# Shaping a minibinder for the bleomycin resistance protein

The surface covered by the binder is a stretch of β-strands and neighboring loops on the bleomycin resistance protein from Actinomycetota. It offers exposed backbone for strand pairing, along with a mixture of nonpolar, aromatic and charged side chains. All structures and binding effects described here come from computation, not from experiment.

Target sequence: MAGLKRVAPIFPVRDLVTALEYYQRLGFTTRQYDGGSYGFASRDGVELHLGVVADHRPELRSSAYLFVDDADELAGEWRSAGVEVHPPQDTDWGQREGAVVDPDGNVLRFGSPLGA

Starting binder, 80 residues: DEDIEAILDFADDLLEEFLKSYNSGFYSFDDSERELFRFIYAIETDNGDYFLEVDVEIDGDDIKVSRKIEKVPADYFFNR

Folding the sequences together gives this model.
């Protein structure tokens, strides 16, 4: 039976340095390949990839979802770091969810179980 | 092909969770009647590495989904 070992979202970005600095503000550790066209952001076992796209189309948005221990705590941390955060709200399916939008329009959603 | 089936299962789970969250309205960025989302993933399996793309076009009540899976050379996305 086949198994997935690693899965990482790839976000398109216009400028890699700007994108890496944004994810550093979110507390990610970052690195990049030589040549500056592909980068990586990791935190708490989560890994995001960042690919440079020369003609990025703002109407096309990429998204990923993070299951976190406490959505309100994470939102507070990111807001204190100067990031605009869409505040967590309760959902009908048992999650309390918030989101941030990076400089390239990519949406990083995050949520924790209700009552966490 | 077991790798492809596992990746398709992942893509289906991702899509289901996305659509539940999208219908909350909380994450819509405007009242546009047409929205385009693209999910791109690097995936490692025991038998190789893959690129997954899932495109979702939402146009009012109409939802169109397409999936693209491509096997990629080793070291393309992941160090070993």
């Amino acid at each position: 039976m086949a198994g997935l070992k690693r899965v990482a979202p790839i976000f398109p970005v216009r400028d890699l340095v700007t994108a890496l600095e944004y994810y550093q503000r979110l507390g990610f550790t970052t690195r990049q390949y030589d040549g500056g066209s592909y980068g990586f952001a990791s935190r708490d076992g989560v890994e995001l990839h960042l690919g440079v796209v020369a003609d990025h189309r703002p109407e096309l948005r990429s998204s990923a979802y993070l299951f976190v221990d406490d959505a309100d705590e994470l939102a507070g941390e990111w807001r204190s770091a100067g990031v605009e955060v869409h505040p967590p709200q309760d959902t009908d399916w048992g999650q309390r969810e918030g989101a941030v939008v990076d400089p390239d329009g990519n949406v990083l959603r995050f949520g924790s179980p209700l009552g966490a | 092909d077991e790798d492809i089936e596992a990746i398709l299962d992942f893509a289906d789970d991702l899509l289901e969770e996305f659509l539940k969250s999208y219908n909350s309205g909380f994450y819509s960025f405007d009242d546009s009647e047409r929205e385009l989302f693209r999910f791109i993933y690097a995936i490692e399996t025991d038998n190789g590495d893959y690129f997954l793309e899932v495109d979702v076009e939402i146009d009012g009540d109409d939802i169109k989904v397409s999936r693209k899976i491509e096997k990629v050379p080793a070291d393309y996305f992941f160090n070993r």

The binder's first strand pairs with target backbone at K5, R6, A8 and I10, and also near R61. Its first helix reaches target L4, V7 and W93, while its C-terminal loop lies against target Y38 and H49. Mutations always refer to the binder. Each design is made from, and compared with, the best one so far, called the template.

## Design 1

What happens when S21M puts a long, nonpolar side chain in the first helix?

Result: Predicted affinity falls, so the starting design remains the template. Binder S21 rests against target W93 and hydrogen-bonds to target E97. Methionine gives up both and leans on target R109 instead, and binder K20 also loses W93. A small hydroxyl probably suits this partly polar spot better.

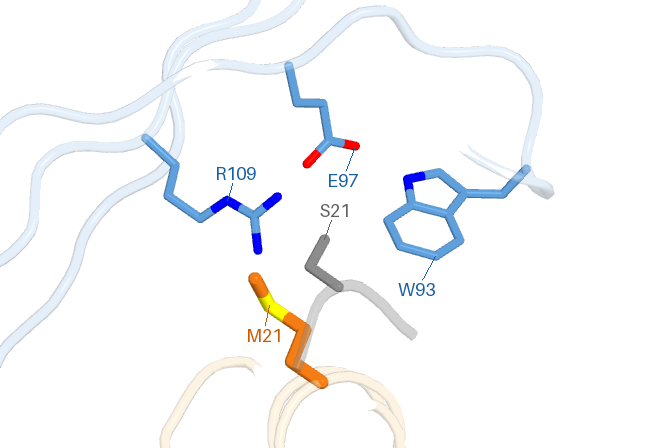
S21M beside target W93, E97 and R109, with the old side chain gray, the new one orange and target residues blue. Dashes in these pictures mark polar contacts in a single prediction; the text goes by what most predictions agree on, which may be fewer bonds.

## Design 2

How does E44Y/F78Y, with tyrosines in the first strand and C-terminal loop, compare?

Result: The pair is predicted to be tolerated, ranking about level, and is not kept. Binder Y44 preserves the backbone hydrogen bonds to target K5 and R6 but loses the glutamate's salt bridges. Binder position 78 moves from target R6, A8 and H49 to target Y33 and F40. Either both mutations matter little or their effects cancel.

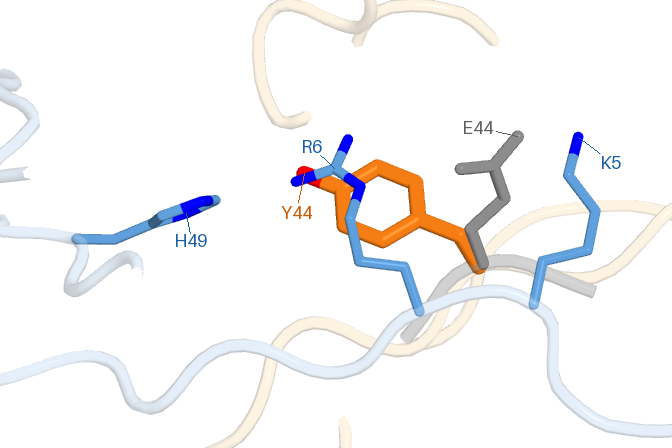
E44Y with target K5, R6 and H49.

## Design 3

What does F18L do in the first helix?

Result: Predicted affinity is essentially unchanged, and the template stays. Binder F18 only grazes target R109, and leucine makes no lasting target contact, so there seems to be little to lose.

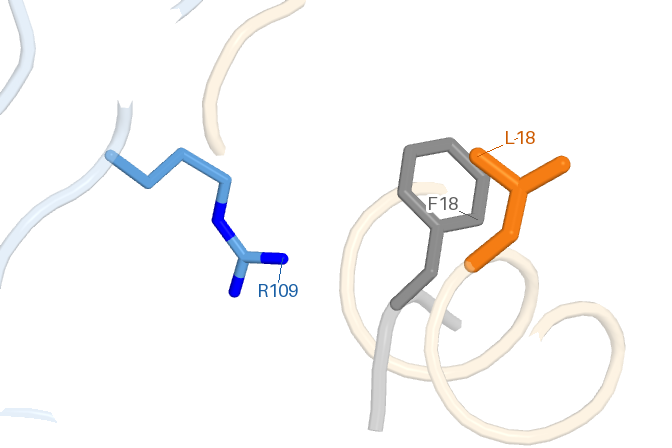
F18L near target R109.

## Design 4

How does I40R, which adds a charge to the pairing strand, affect binding?

Result: This is a better predicted binder and becomes the template. Like isoleucine, binder R40 pairs with the backbone of target I10 and lies against that residue, as arginine's long hydrocarbon stem allows. Binder F51 now reaches I10 too. No new salt bridge appears, and the contacts do not clearly explain the gain.

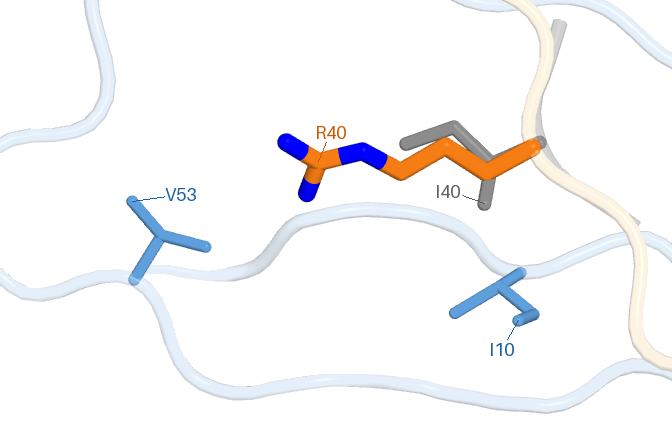
I40R with target I10 and V53.

## Design 5

What follows from F26M, in the loop after the first helix?

Result: Predicted affinity rises, and M26 is carried forward. In the template, binder F26 contacts target E97, A99 and R109; methionine settles against target Q89 and E97. Binder E17 gains target W93 and binder S24 gains target T91, although packing on target I10 and V7 thins. The flexible side chain may let the helix seat itself better.

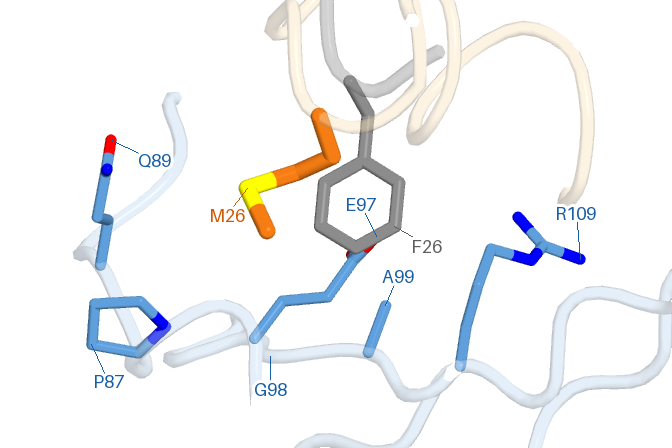
F26M among target P87, Q89, E97, G98, A99 and R109.

## Design 6

How does F39Q, an aromatic-to-polar change in the first strand, fare?

Result: It ranks worse and is dropped. Binder F39 covers target S63, which glutamine scarcely reaches. Binder E17 also loses target Y65 and W93, and binder S24 shifts from target T91 to W93. The broad ring probably fills space that a slender amide cannot.

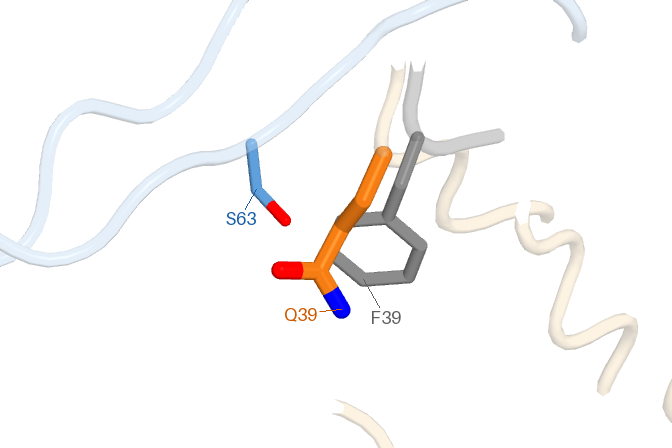
F39Q beside target S63.

## Design 7

What is the effect of Y41F, which removes a hydroxyl from the first strand?

Result: The design is expected to be a weaker binder, so tyrosine stays. Binder Y41 lies over target A8 and P9, whereas phenylalanine contacts V7 and P9. The helix contacts of binder E17 and S24 shift as in Design 6. The hydroxyl may help position the ring, though no hydrogen bond from it to the target is evident.

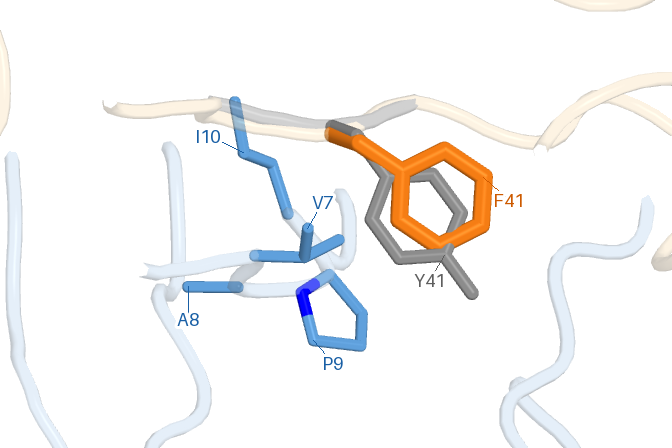
Y41F with target V7, A8, P9 and I10.

## Design 8

And what about a larger ring at that position, Y41W?

Result: The mutation is predicted to be damaging and is set aside. Binder W41 still covers target A8 and P9, but binder E17 and S24 again lose their template contacts. New hydrogen bonds elsewhere, including binder Y27 to target R109, do not compensate. Covering A8 and P9 is apparently not enough; the ring's shape may matter too.

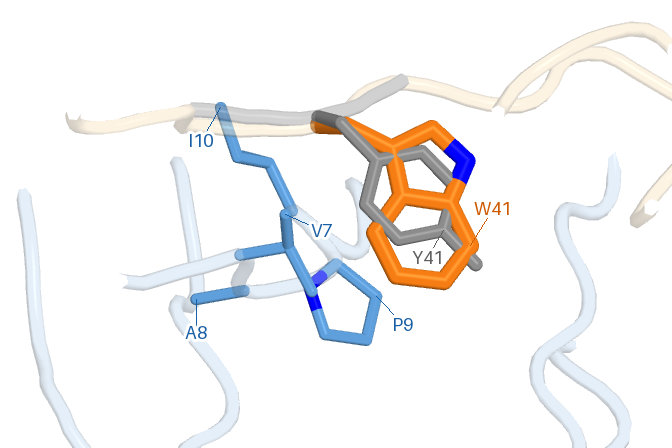
Y41W with target V7, A8, P9 and I10.

## Design 9

What does F51L/R80W do in the second strand and at the C-terminus?

Result: The design is expected to be a stronger binder and becomes the template. Binder R80 contacts target Y33 and makes a backbone hydrogen bond with target R31. Tryptophan instead spreads across target I10, S37, Y38 and G51 and hydrogen-bonds to the backbone of V52, a plausible fit for a flat ring bearing an NH donor. Binder L51 largely withdraws from I10, while binder F78 moves from target R6 to Y33. This comparison alone cannot divide the credit between the mutations.

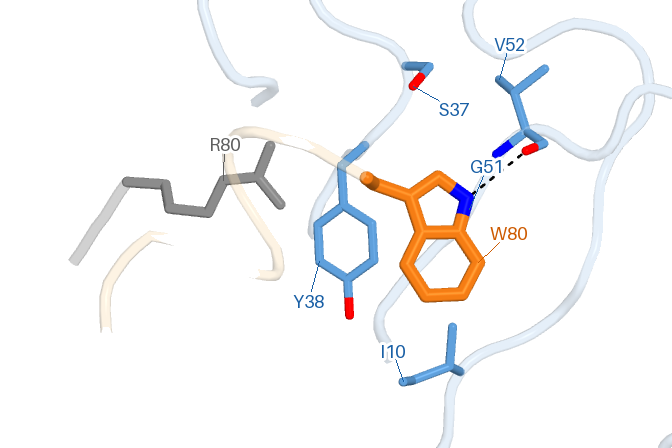
R80W with target I10, S37, Y38, G51 and V52, the old binder laid onto the new pose.

## Design 10

What happens when E44R reverses a charge in the first strand?

Result: Predicted affinity falls sharply, and E44 stays. The glutamate lies against target K5 and R6 and forms a salt bridge with K5. Arginine keeps the backbone pairing but loses the bridge and brings positive charge close to R6. Since neutral tyrosine was tolerated alongside F78Y in Design 2, repulsion may matter more than the missing bridge.

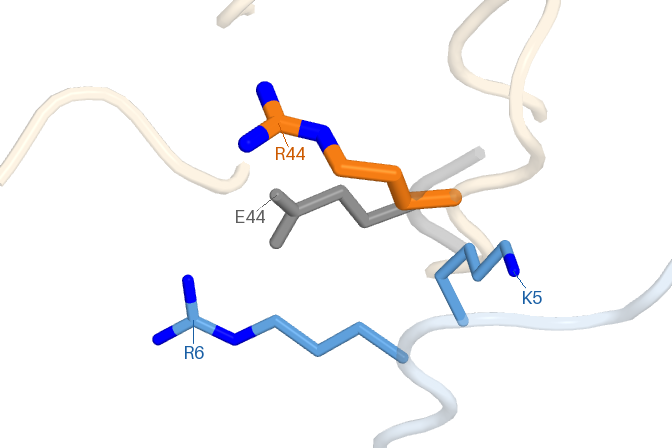
E44R beside target K5 and R6.

## Design 11

How does L51F, restoring phenylalanine while keeping W80, compare?

Result: This is a poorer predicted binder, so L51 is retained. Binder F51 regains the packing against target I10 that leucine mostly lacks, and binder F78 returns from target Y33 to R6 and H49. Leucine therefore helps when W80 is present, perhaps by leaving room for the tryptophan near I10. An added contact need not be an advantage.

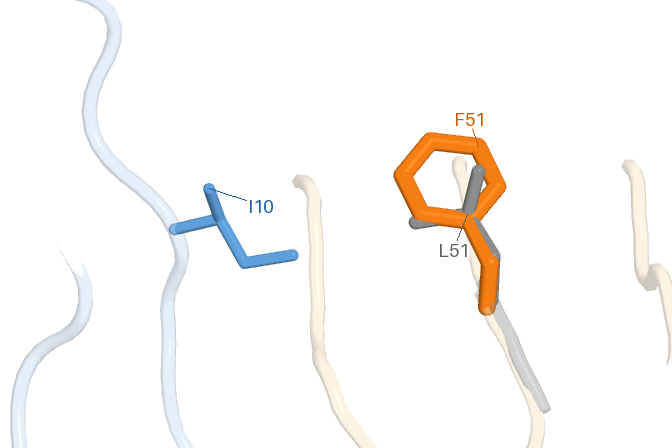
L51F next to target I10.

## Design 12

What does F39Q do in the template that carries L51 and W80?

Result: It ranks far worse and is discarded. This time binder Q39 hydrogen-bonds to target S63, but the ring's packing is gone and binder Y41 loses target A8. As in Design 6, the broad nonpolar side chain seems to fit better, even when glutamine finds a polar partner.

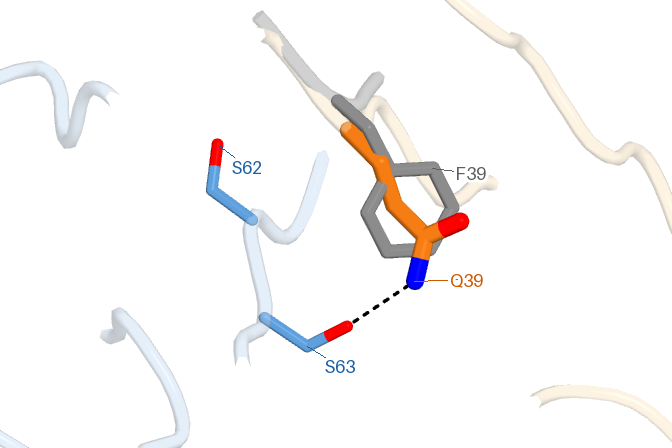
F39Q with target S62 and S63.

## Design 13

How does Y41F fare in this same template?

Result: Predicted affinity falls again, and the template is unchanged. Binder F41 keeps the tyrosine's contacts with target A8 and P9 and adds V7, with no changes elsewhere. The contacts do not explain the loss, but the repeated outcome points to a role for the hydroxyl.

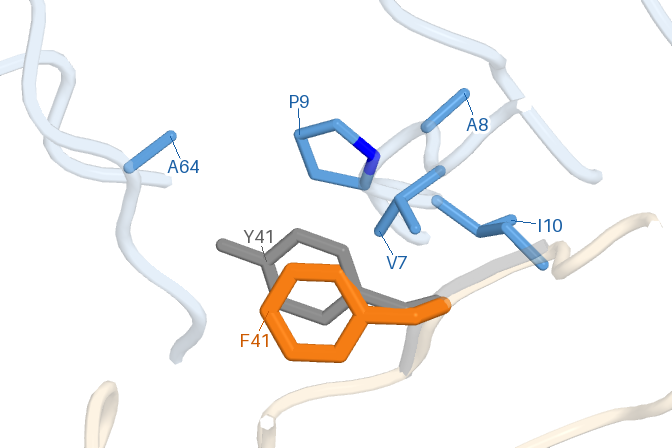
Y41F with target V7, A8, P9, I10 and A64.

## Design 14

What is the effect of L36K, near the start of the first strand?

Result: The design is a poorer predicted binder and is not adopted. Binder L36 nestles against target L60 and shares a backbone hydrogen bond with target R61. Lysine loses both and touches target E59 without forming a salt bridge. The nonpolar leucine pair probably helps hold this end of the strand in place.

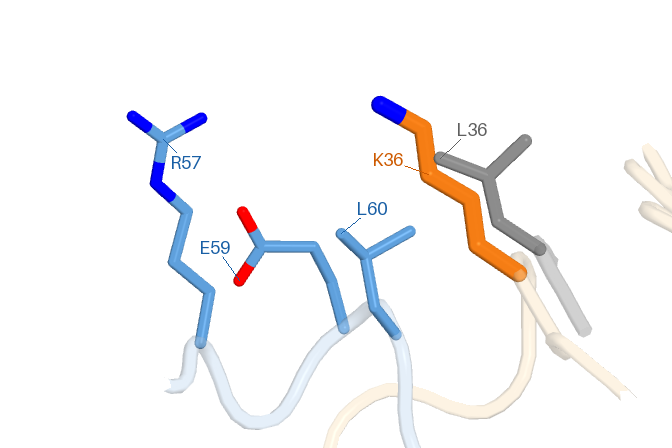
L36K with target R57, E59 and L60.

## Design 15

What happens when the strand mutations are combined as F39Q/Y41F?

Result: The combination is predicted to be severely damaging and is rejected. Binder Q39 trades packing on target S63 for a hydrogen bond, and binder F41 shifts from target A8 toward V7 while keeping P9. Binder E17 and S24 lose target F67 and T91, respectively. Each mutation ranks worse alone, and neither rescues the other.

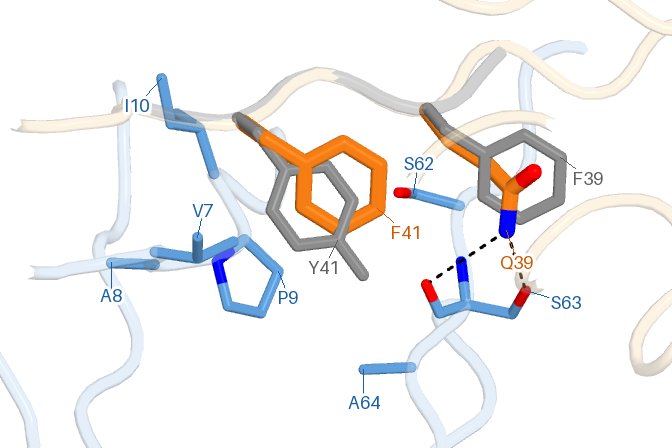
F39Q/Y41F with target V7, A8, P9, I10, S62, S63 and A64.

## Design 16

How does a small, branched residue perform in Y41V?

Result: It ranks worse, and Y41 stays. Valine generally suits strands, but here it only brushes target V7 through I10, losing the tyrosine's firm contact with A8 and P9. It is probably too short. With phenylalanine and tryptophan also ranking lower, the site seems to favor tyrosine's particular combination of size and polarity.

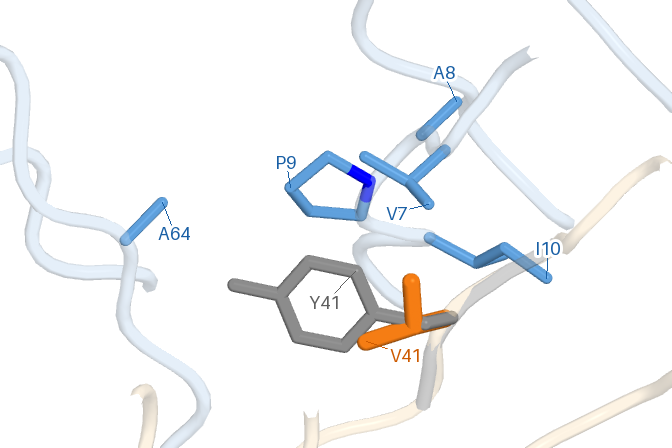
Y41V with target V7, A8, P9, I10 and A64.

## Design 17

What follows from Y41F/F77S, which alters both the first strand and the C-terminal loop?

Result: The design is expected to be a much weaker binder and is not kept. Binder F41 contacts target V7, A8 and P9, as in Design 13. Binder F77 lies against target I10 and Y38, whereas serine has no persistent target contact. The loss exceeds that of Y41F alone, suggesting that the F77 ring provides useful nonpolar packing.

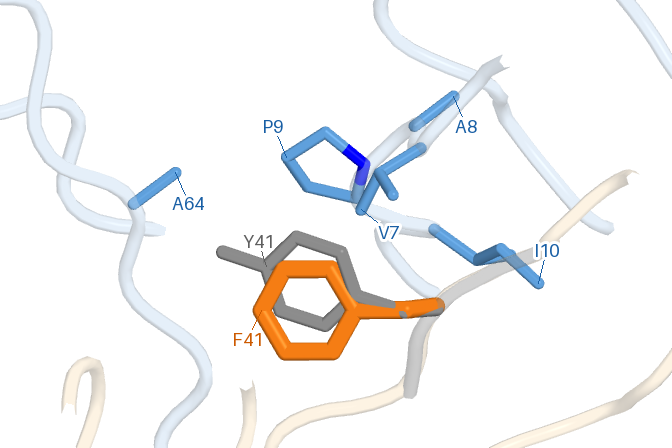
Y41F with target V7, A8, P9, I10 and A64.

## Design 18

What does E2L do at the start of the first helix?

Result: Predicted affinity hardly moves, so the template stands. Binder E2 only skims target A2, and leucine similarly skims target M1 and A2. The position appears too peripheral for this change to matter.

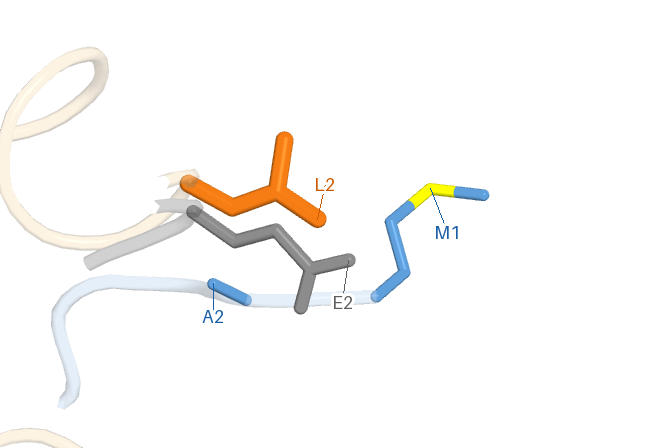
E2L near target M1 and A2.

## Design 19

How does R40K, an exchange of positive side chains in the first strand, compare?

Result: Predicted affinity falls, and R40 is retained. Binder K40 keeps the backbone pairing with target I10 but loses arginine's packing against it. Positive charge alone is evidently insufficient. Because isoleucine also touches I10 yet ranks below arginine, the advantage may lie in arginine's reach and flat guanidinium group.

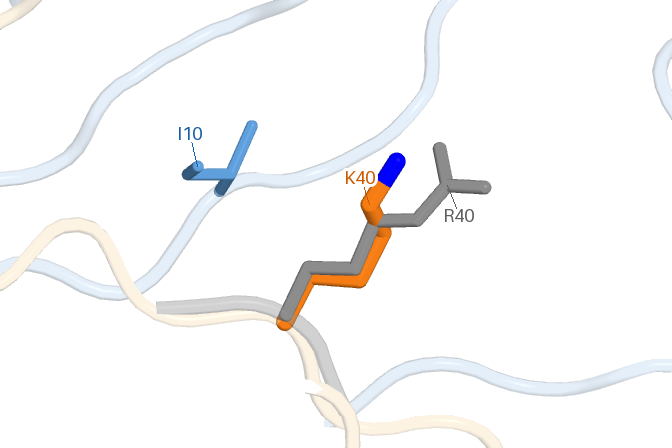
R40K beside target I10.

## The best design

Design 9 ranks best overall and carries F26M/I40R/F51L/R80W. It is a far better predicted binder than the starting design, and its interface is modelled with confidence.

Final binder: DEDIEAILDFADDLLEEFLKSYNSGMYSFDDSERELFRFRYAIETDNGDYLLEVDVEIDGDDIKVSRKIEKVPADYFFNW

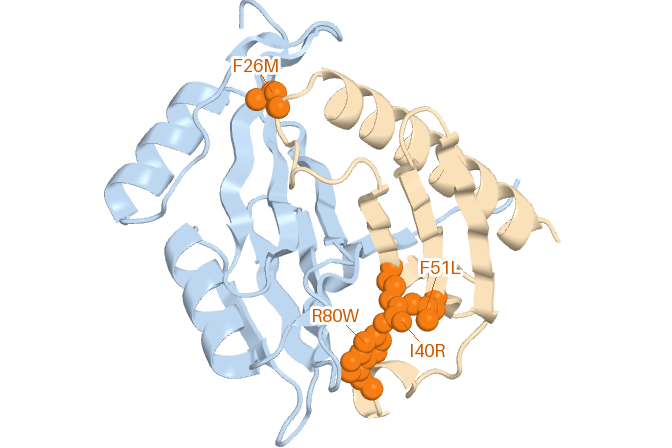
The final complex, with the target pale blue, the binder pale orange and side chains that differ from the start shown as orange spheres.

## What this target wants from a binder

The predictions favor a binder strand whose backbone pairs with target K5, R6, A8 and I10 and with R61 and S62. Along that strand, they favor leucine at binder position 36 against target L60, phenylalanine at 39 over target S63, arginine at 40 beside target I10, and tyrosine at 41 over target A8 and P9. Glutamate at 44 complements target K5 and R6, though its charge may be dispensable.

Around target I10 and Y38, the favored arrangement is aromatic side chains at binder positions 77 and 80, with the smaller leucine at 51. On the helix side, it is a small hydrogen-bonding serine at binder 21 and a flexible methionine at 26, both near target E97. Binder positions 2 and 18 appear to contribute little to the interface.

The predictions argue most strongly against positive charge at binder 44, glutamine at 39, and removing the ring at 77, the last tested only alongside Y41F. They also disfavor lysine at 36 or 40, methionine at 21, phenylalanine at 51 alongside W80, and every replacement tried for Y41.